Target, a DUF2288 domain-containing protein from Oxalobacteraceae: MNSTNNPPATLTDAYQAIHARLNGETARLQWHELLPHFASGAMVAVDASLDLIDVAVRISLDDTAAVSAWMGDGLVSKVSDALAAAWTETDPLLWSVIVKPWILVQPATQG

Starting design, a 92-residue minibinder: MSRFERENEEYLRDRRRVAEIYLEAMGRGRLSEEERAELREIYERNPEIEEIILANALELGLEDPEELLRSPEGKEFLKRMRGFSQILNFLQ

Modelled complex:
């Protein structure tokens, strides 16, 4: 009987379903591949201290309280011209996930 | 226009349209057959929009997304969904 997939039945189930989808859509891309997204103004930087996918889920749910708190702490922000210029020089790898109309990016840890 | 920008415009149009369907139906308290059919078409091409509707209904303690039509908190969510730009206003 429990072999069937459960539809979301609680907020936790719905959260987990969105989390799984966004996690599967997360990619590691070099900065130059992401540059058109920055040029369109769609790019949001997520501090390394945060779980990128948790942030992505909250943005997709329009959780303005959580997102405004992160932005007030400087942990979530639009990618600045200064940061983009620095990344253009080094062409780093970034974790990225699309949460339309934005793309969220976070520096990837070098292995 | 890039593929990303085109896909964003389609997504934003669909997201706005779902919110509008719900908001217009609030006076009736239920979705019409035509509205249900349009929602199905939107959800087939943008399944993440259905996920957002369901997750918010569940967060409000509702058992059925159509109950958003009778929820003051649901109305506020749908208005934010229609407007979309609220989080970006915080980016200053």
């Amino acid at each position: 009987m429990n072999s069937t997939n459960n539809p979301p039945a609680t907020l936790t189930d719905a959260y987990q379903a969105i989390h799984a989808r966004l996690n599967g859509e997360t990619a590691r891309l070099q900065w130059h591949e992401l540059l058109p997204h920055f040029a369109s103004g769609a790019m949001v930087a997520v501090d390394a201290s945060l779980d990128l996918i948790d942030v992505a889920v909250r943005i997709s749910l329009d959780d303005t309280a959580a997102v405004s708190a992160w932005m007030g702490d400087g942990l979530v922000s639009k990618v600045s011209d200064a940061l983009a210029a620095a990344w253009t020089e080094t062409d780093p790898l970034l974790w990225s996930v699309i949460v339309k109309p934005w793309i969220l990016v976070q520096p990837a840890t070098q292995g | 226009m890039s593929r990303f920008e085109r896909e964003n415009e389609e997504y934003l149009r669909d997201r706005r349209r779902v919110a509008e369907i719900y908001l217009e139906a609030m006076g009736r308290g239920r979705l019409s057959e035509e509205e249900r059919a349009e929602l199905r078409e939107i959800y087939e091409r943008n399944p993440e929009i259905e996920e957002i509707i369901l997750a918010n209904a569940l967060e409000l303690g509702l058992e059925d997304p159509e109950e958003l039509l009778r929820s003051p908190e649901g109305k506020e969510f749908l208005k934010r969904m229609r407007g979309f730009s609220q989080i970006l206003n915080f980016l200053q």

The site spans the target's N-terminal loop and adjoining helix (Pro7 to Arg21), a mostly helical stretch from Arg58 to Met71, and the strand and loop residues Ile98 to Ile103, with His37, Val44 and Lys78 also contributing. All structures and binding effects here are computed, not measured. Each step modifies the incumbent, the best design so far, and is compared with it.

Problem: What does p.Asn8Phe do in the binder's first helix?

Solution: Predicted affinity is far lower, so the incumbent stays. Asn8 packs against target Pro101 and hydrogen-bonds to its backbone, whereas the variant cannot be docked with confidence. The ring is probably too bulky here.

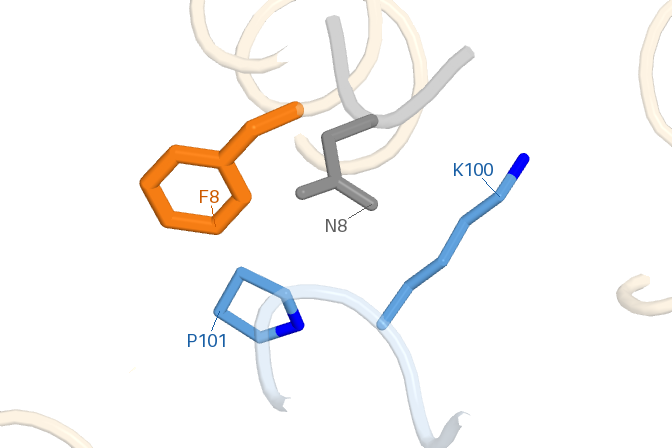
p.Asn8Phe beside target Lys100 and Pro101, with the old side chain gray, the new one orange and target residues blue. These views use one predicted model apiece and draw its polar contacts as dashes; the description keeps to bonds found in a majority of the models.

Problem: How does p.Leu58Glu, in the third helix, fare?

Solution: It ranks higher and becomes the incumbent. Leu58 lies against target Pro8, Ala9 and Thr10. Glu58 instead touches Thr12 and Ala14 and hydrogen-bonds to the backbone of Asp13 and Ala14, which may outweigh the nearby like charge of Asp13. Binder Arg15 also gains a hydrogen bond to the backbone of target Ser60.

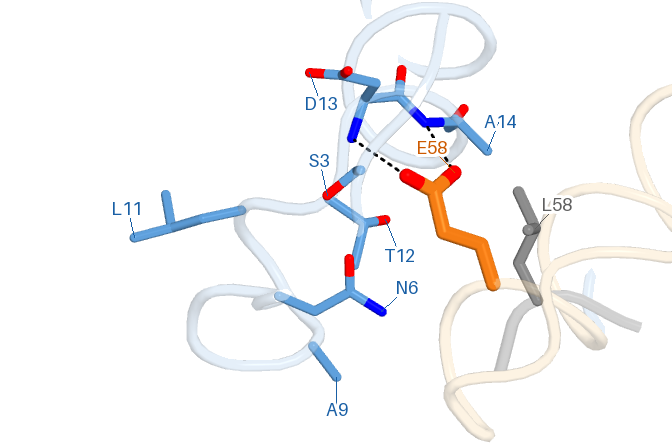
p.Leu58Glu near target Ala9, Leu11, Thr12, Asp13 and Ala14.

Problem: What follows from p.Phe4Gly, near the start of the first helix?

Solution: It is predicted to impair binding and is dropped. Phe4 packs on target Ile98 and Ile103, while glycine makes no lasting contact. Lost hydrophobic burial is a likely cause, and glycine may also loosen the helix.

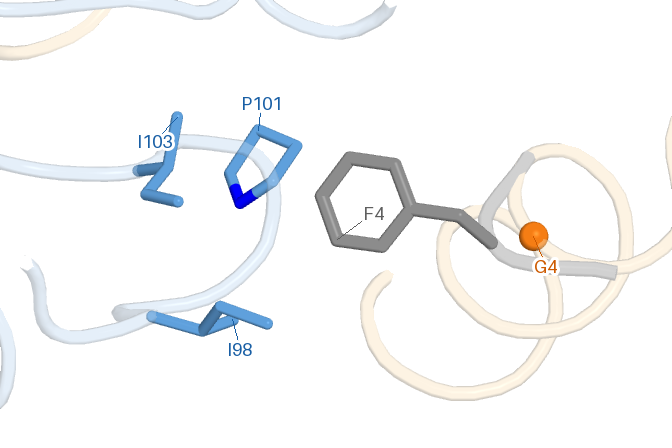
p.Phe4Gly with target Ile98, Pro101 and Ile103.

Problem: What is the effect of p.Glu51Gln in the third helix?

Solution: Predicted affinity is essentially unchanged, and Glu51 stays. Glutamine still touches target Ile18 and replaces the salt bridge to Arg21 with a hydrogen bond. A neutral polar partner apparently serves this arginine about as well.

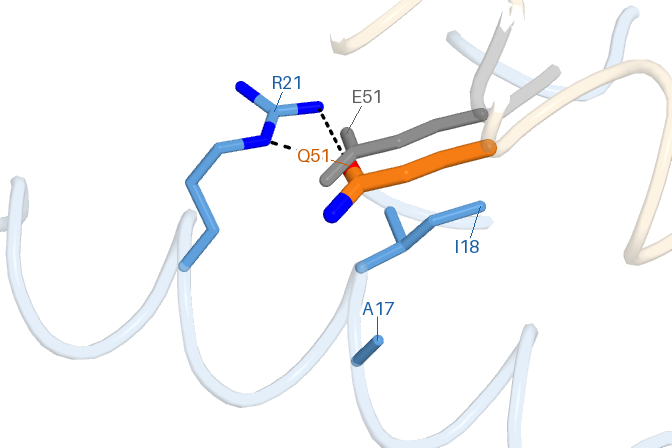
p.Glu51Gln facing target Ala17, Ile18 and Arg21.

Problem: How does p.Asn8Asp compare with the incumbent?

Solution: It ranks lower and is set aside. Asp8 keeps the contact with target Pro101 and touches Lys100, but forms no salt bridge. Binder Phe4 loses target Ile103, and binder Glu51 loses its packing on Arg21. As with phenylalanine, the result suggests a preference for a small, neutral side chain.

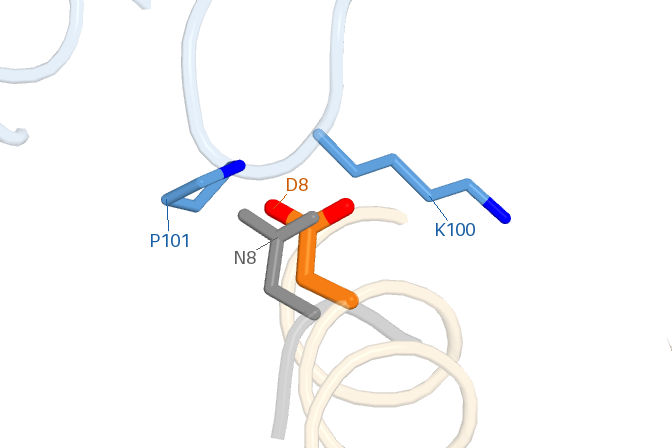
p.Asn8Asp next to target Lys100 and Pro101.

Problem: What happens with p.Phe4Met?

Solution: The ranking hardly moves, so Phe4 remains. Methionine rests on target His37 instead of Ile98 and Ile103. Taken with the glycine result, this suggests that the position needs nonpolar bulk but not necessarily a ring.

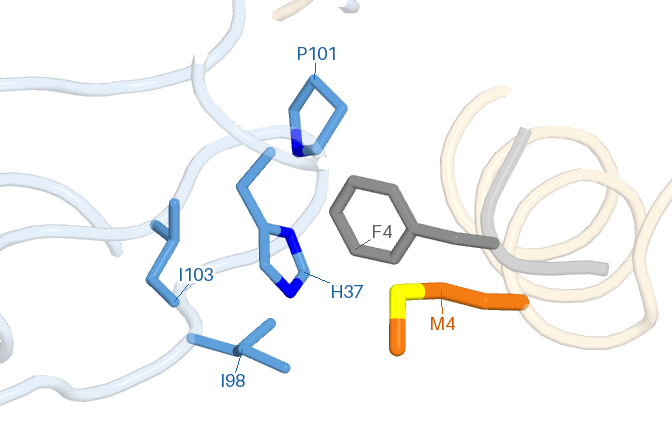
p.Phe4Met among target His37, Ile98, Pro101 and Ile103.

Problem: How does p.Arg70Phe + p.Glu76Gly + p.Leu88Glu fare, altering the fourth helix, fifth helix and C-terminal loop?

Solution: Predicted binding is about the same, and none is kept. Positions 70 and 76 make no stable target contact before or after. Glu88 retains leucine's contact with target Trp102 and adds Pro101. Binder Ile87 gains contacts while binder Arg15 loses its hydrogen bond, so gains and losses may cancel.

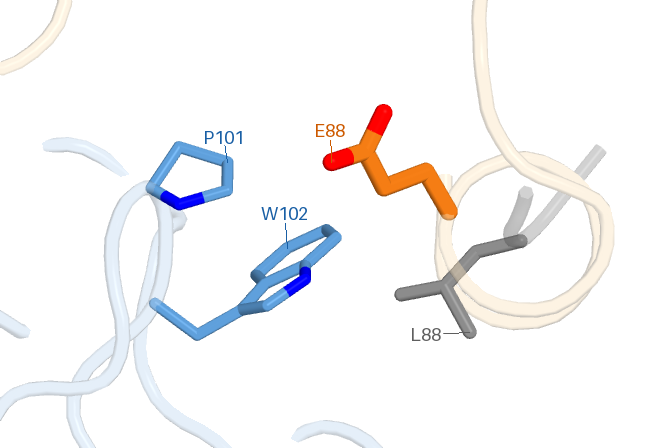
p.Leu88Glu by target Pro101 and Trp102, with the old binder laid onto the new pose.

Problem: What does p.Ala55Asp do in the third helix?

Solution: It ranks far lower and is discarded. Ala55 sits against target Ala14, and the aspartate variant has no reliable pose. A larger, charged group probably cannot be accommodated at this close, nonpolar contact.

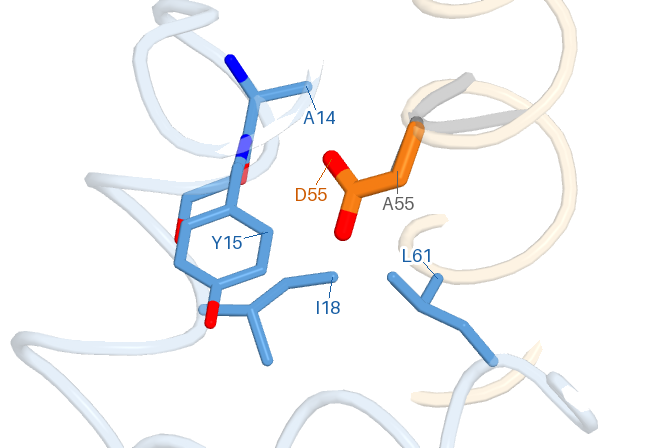
p.Ala55Asp near target Ala14, Tyr15, Ile18 and Leu61, with the variant laid onto the earlier design's pose.

Problem: What comes of p.Leu12Tyr in the first helix?

Solution: Predicted affinity falls sharply, and Leu12 stays. Tyrosine keeps leucine's contact with target Pro101, touches Lys100 and hydrogen-bonds to its backbone, while binder Phe84 loses Pro101. These contacts do not explain so large a drop.

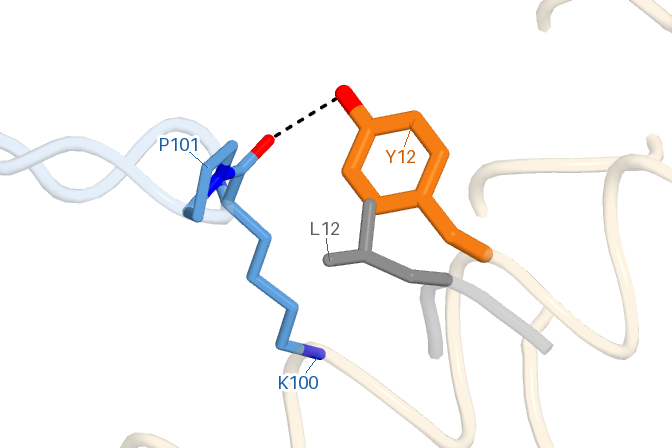
p.Leu12Tyr against target Lys100 and Pro101.

Problem: How does p.Arg15Leu, further along that helix, perform?

Solution: It is predicted to impair binding severely and is not kept. Binder Arg15 hydrogen-bonds to the backbone of target Ser60. Leucine cannot, and the complex is no longer modelled with confidence, suggesting that a long polar side chain helps position the binder.

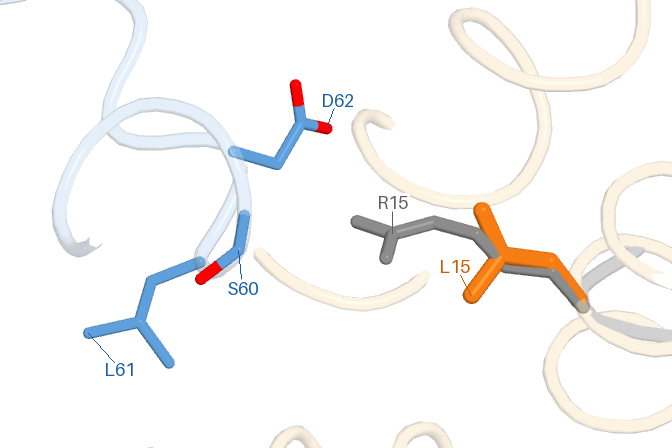
p.Arg15Leu near target Ser60, Leu61 and Asp62, with the variant laid onto the earlier design's pose.

Problem: What results from p.Glu51Ala + p.Glu59Gln + p.Ile87Leu, in the third helix and C-terminal loop?

Solution: The combination ranks much lower, leaving the incumbent in place. Position 51 loses target Ile18 and Arg21, and position 59 loses Ala9. Leu87 keeps Val67 and gains Ile59 but gives up Asp62, Thr64 and Trp102. Binder Arg15 and Glu58 also lose their hydrogen bonds to target Ser60 and Ala14. No single substitution can be blamed.

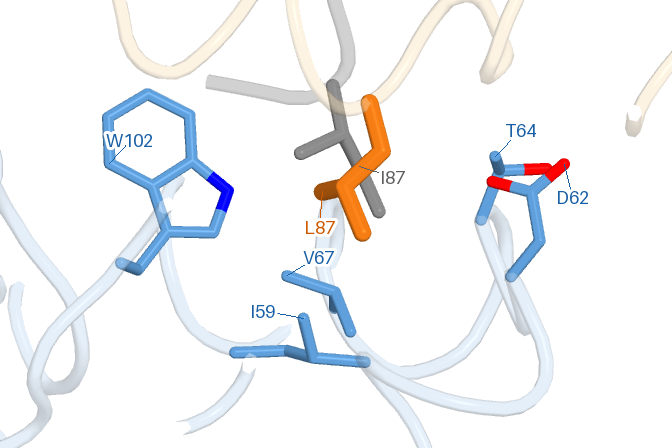
p.Ile87Leu among target Ile59, Asp62, Thr64, Val67 and Trp102.

Problem: What does p.Leu88Phe do in the C-terminal loop?

Solution: Predicted affinity is higher, making this the incumbent. Leucine touches only target Trp102, whereas phenylalanine also reaches Val44, Ile59, Val67 and Met71. The ring plausibly fills this hydrophobic pocket more completely. Binder Arg15 also gains a salt bridge to target Asp62.

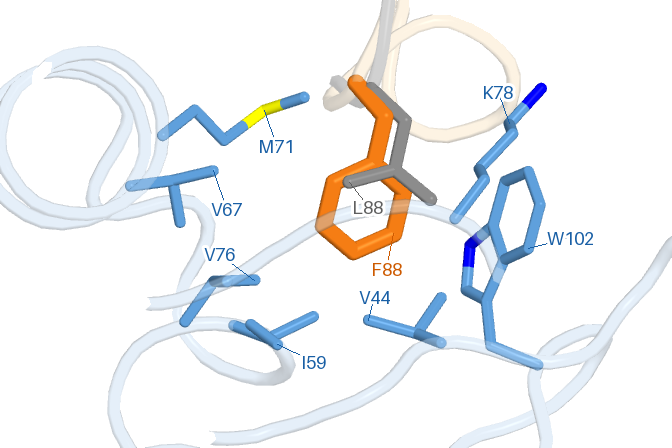
p.Leu88Phe with target Val44, Ile59, Val67, Met71 and Trp102.

Problem: How does p.Leu54Tyr + p.Ile87Met, in the third helix and C-terminal loop, compare?

Solution: The pair is predicted to improve binding, and both are carried forward. Leu54 only grazes target Ala14, and Tyr54 has no persistent contact. Met87 keeps target Ile59 and Val67, trading Thr64 for Asp62 and Trp102. Binder Asn56 gains a hydrogen bond to the backbone of target Leu61. Flexible methionine may suit the pocket's edge, but neither substitution is tested alone.

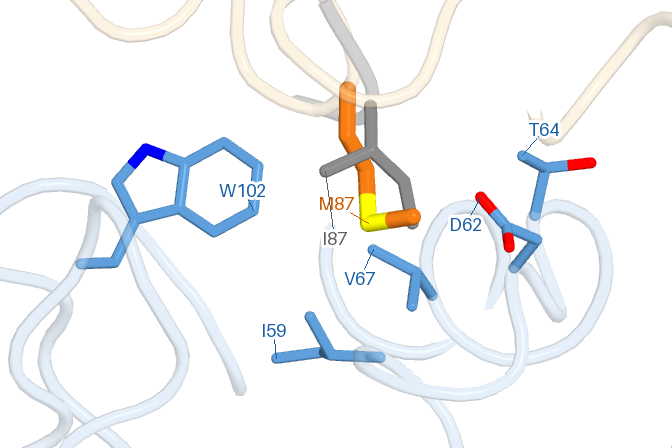
p.Ile87Met beside target Ile59, Asp62, Thr64, Val67 and Trp102.

Problem: What is the outcome of p.Glu48Leu + p.Glu58Tyr + p.Leu91Arg, again in the third helix and C-terminal loop?

Solution: This set ranks higher and takes over as the incumbent. Glu48 scarcely reaches target Arg21, while Leu48 packs on it and on Ile18. Tyr58 gives up glutamate's contacts with Thr12 and Ala14 to lie along target Pro8 through Leu11, hydrogen-bonding to the backbone of Pro8 and Ala9. Position 91 has no steady partner either way. Binder Pro47, Glu50 and Glu51 also gain contacts, so a closer fit along this helix is a plausible shared cause.

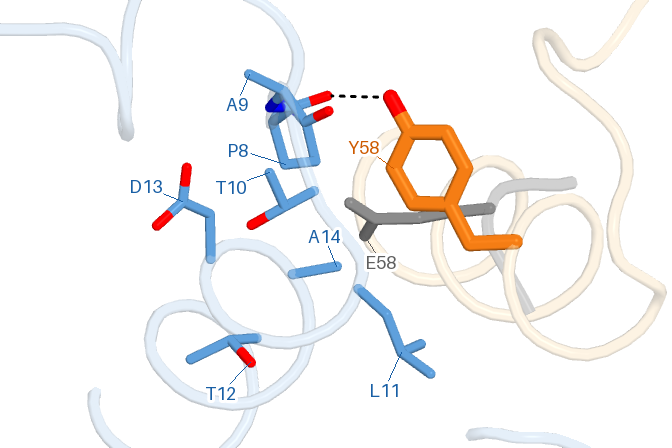
p.Glu58Tyr along target Pro8 through Ala14.

Problem: What does p.Phe4Trp + p.Phe88Leu do, at opposite ends of the binder?

Solution: Predicted affinity stays about level, and the incumbent stands. Trp4 keeps target His37, Ile98 and Ile103 and adds Pro101. Leu88 retains only Val44 and Trp102 of phenylalanine's pocket contacts. A gain at position 4 may offset a loss at 88, though this step cannot separate them.

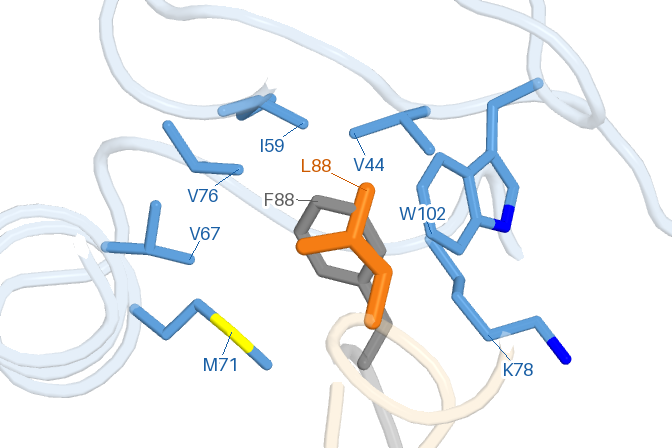
p.Phe88Leu with target Val44, Ile59, Val67, Met71, Lys78 and Trp102.

Problem: How does p.Glu50Lys + p.Tyr54Phe + p.Tyr58Ser, all in the third helix, fare?

Solution: It ranks far lower and is not adopted. In the incumbent, Glu50 touches target Pro7, and Tyr54 now touches Pro7 and Pro8; their replacements do neither. Ser58 keeps only Thr10 and loses tyrosine's backbone hydrogen bonds. Together the substitutions appear to release the target's N-terminal loop.

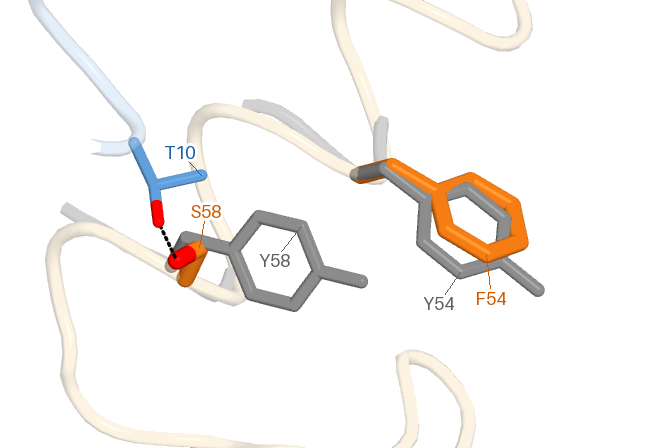
p.Tyr58Ser and p.Tyr54Phe with target Thr10, the old binder laid onto the new pose.

The best design overall carries p.Glu48Leu + p.Leu54Tyr + p.Leu58Tyr + p.Ile87Met + p.Leu88Phe + p.Leu91Arg. It ranks far higher than the start, with a confidently modelled interface.

Final design: MSRFERENEEYLRDRRRVAEIYLEAMGRGRLSEEERAELREIYERNPLIEEIIYANAYELGLEDPEELLRSPEGKEFLKRMRGFSQMFNFRQ

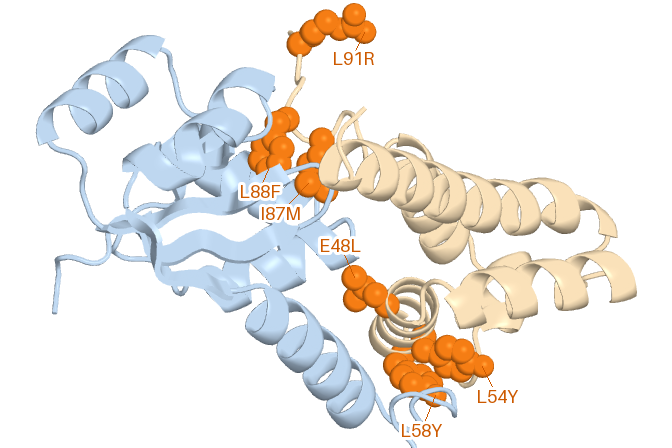
The final complex, with the target pale blue, the binder pale orange and side chains that differ from the start as orange spheres.

The predictions favor filling the target's pocket of Val44, Ile59, Val67, Met71 and Trp102 with phenylalanine at binder position 88, accompanied by Met87. Along the target's N-terminal loop, they favor a side chain at 58 that can hydrogen-bond to backbone, with tyrosine there alongside Glu50 and Tyr54 in the best design. Target Ile18 and Arg21 suit nonpolar Leu48 and a polar partner at 51, either glutamate or glutamine. On the binder's first helix, the preference is for nonpolar bulk at 4, neutral Asn8 and Leu12 against target Pro101, and Arg15 reaching target Ser60 and Asp62. The predictions disfavor glycine at 4, phenylalanine or aspartate at 8, tyrosine at 12, leucine at 15 and aspartate in place of the small Ala55.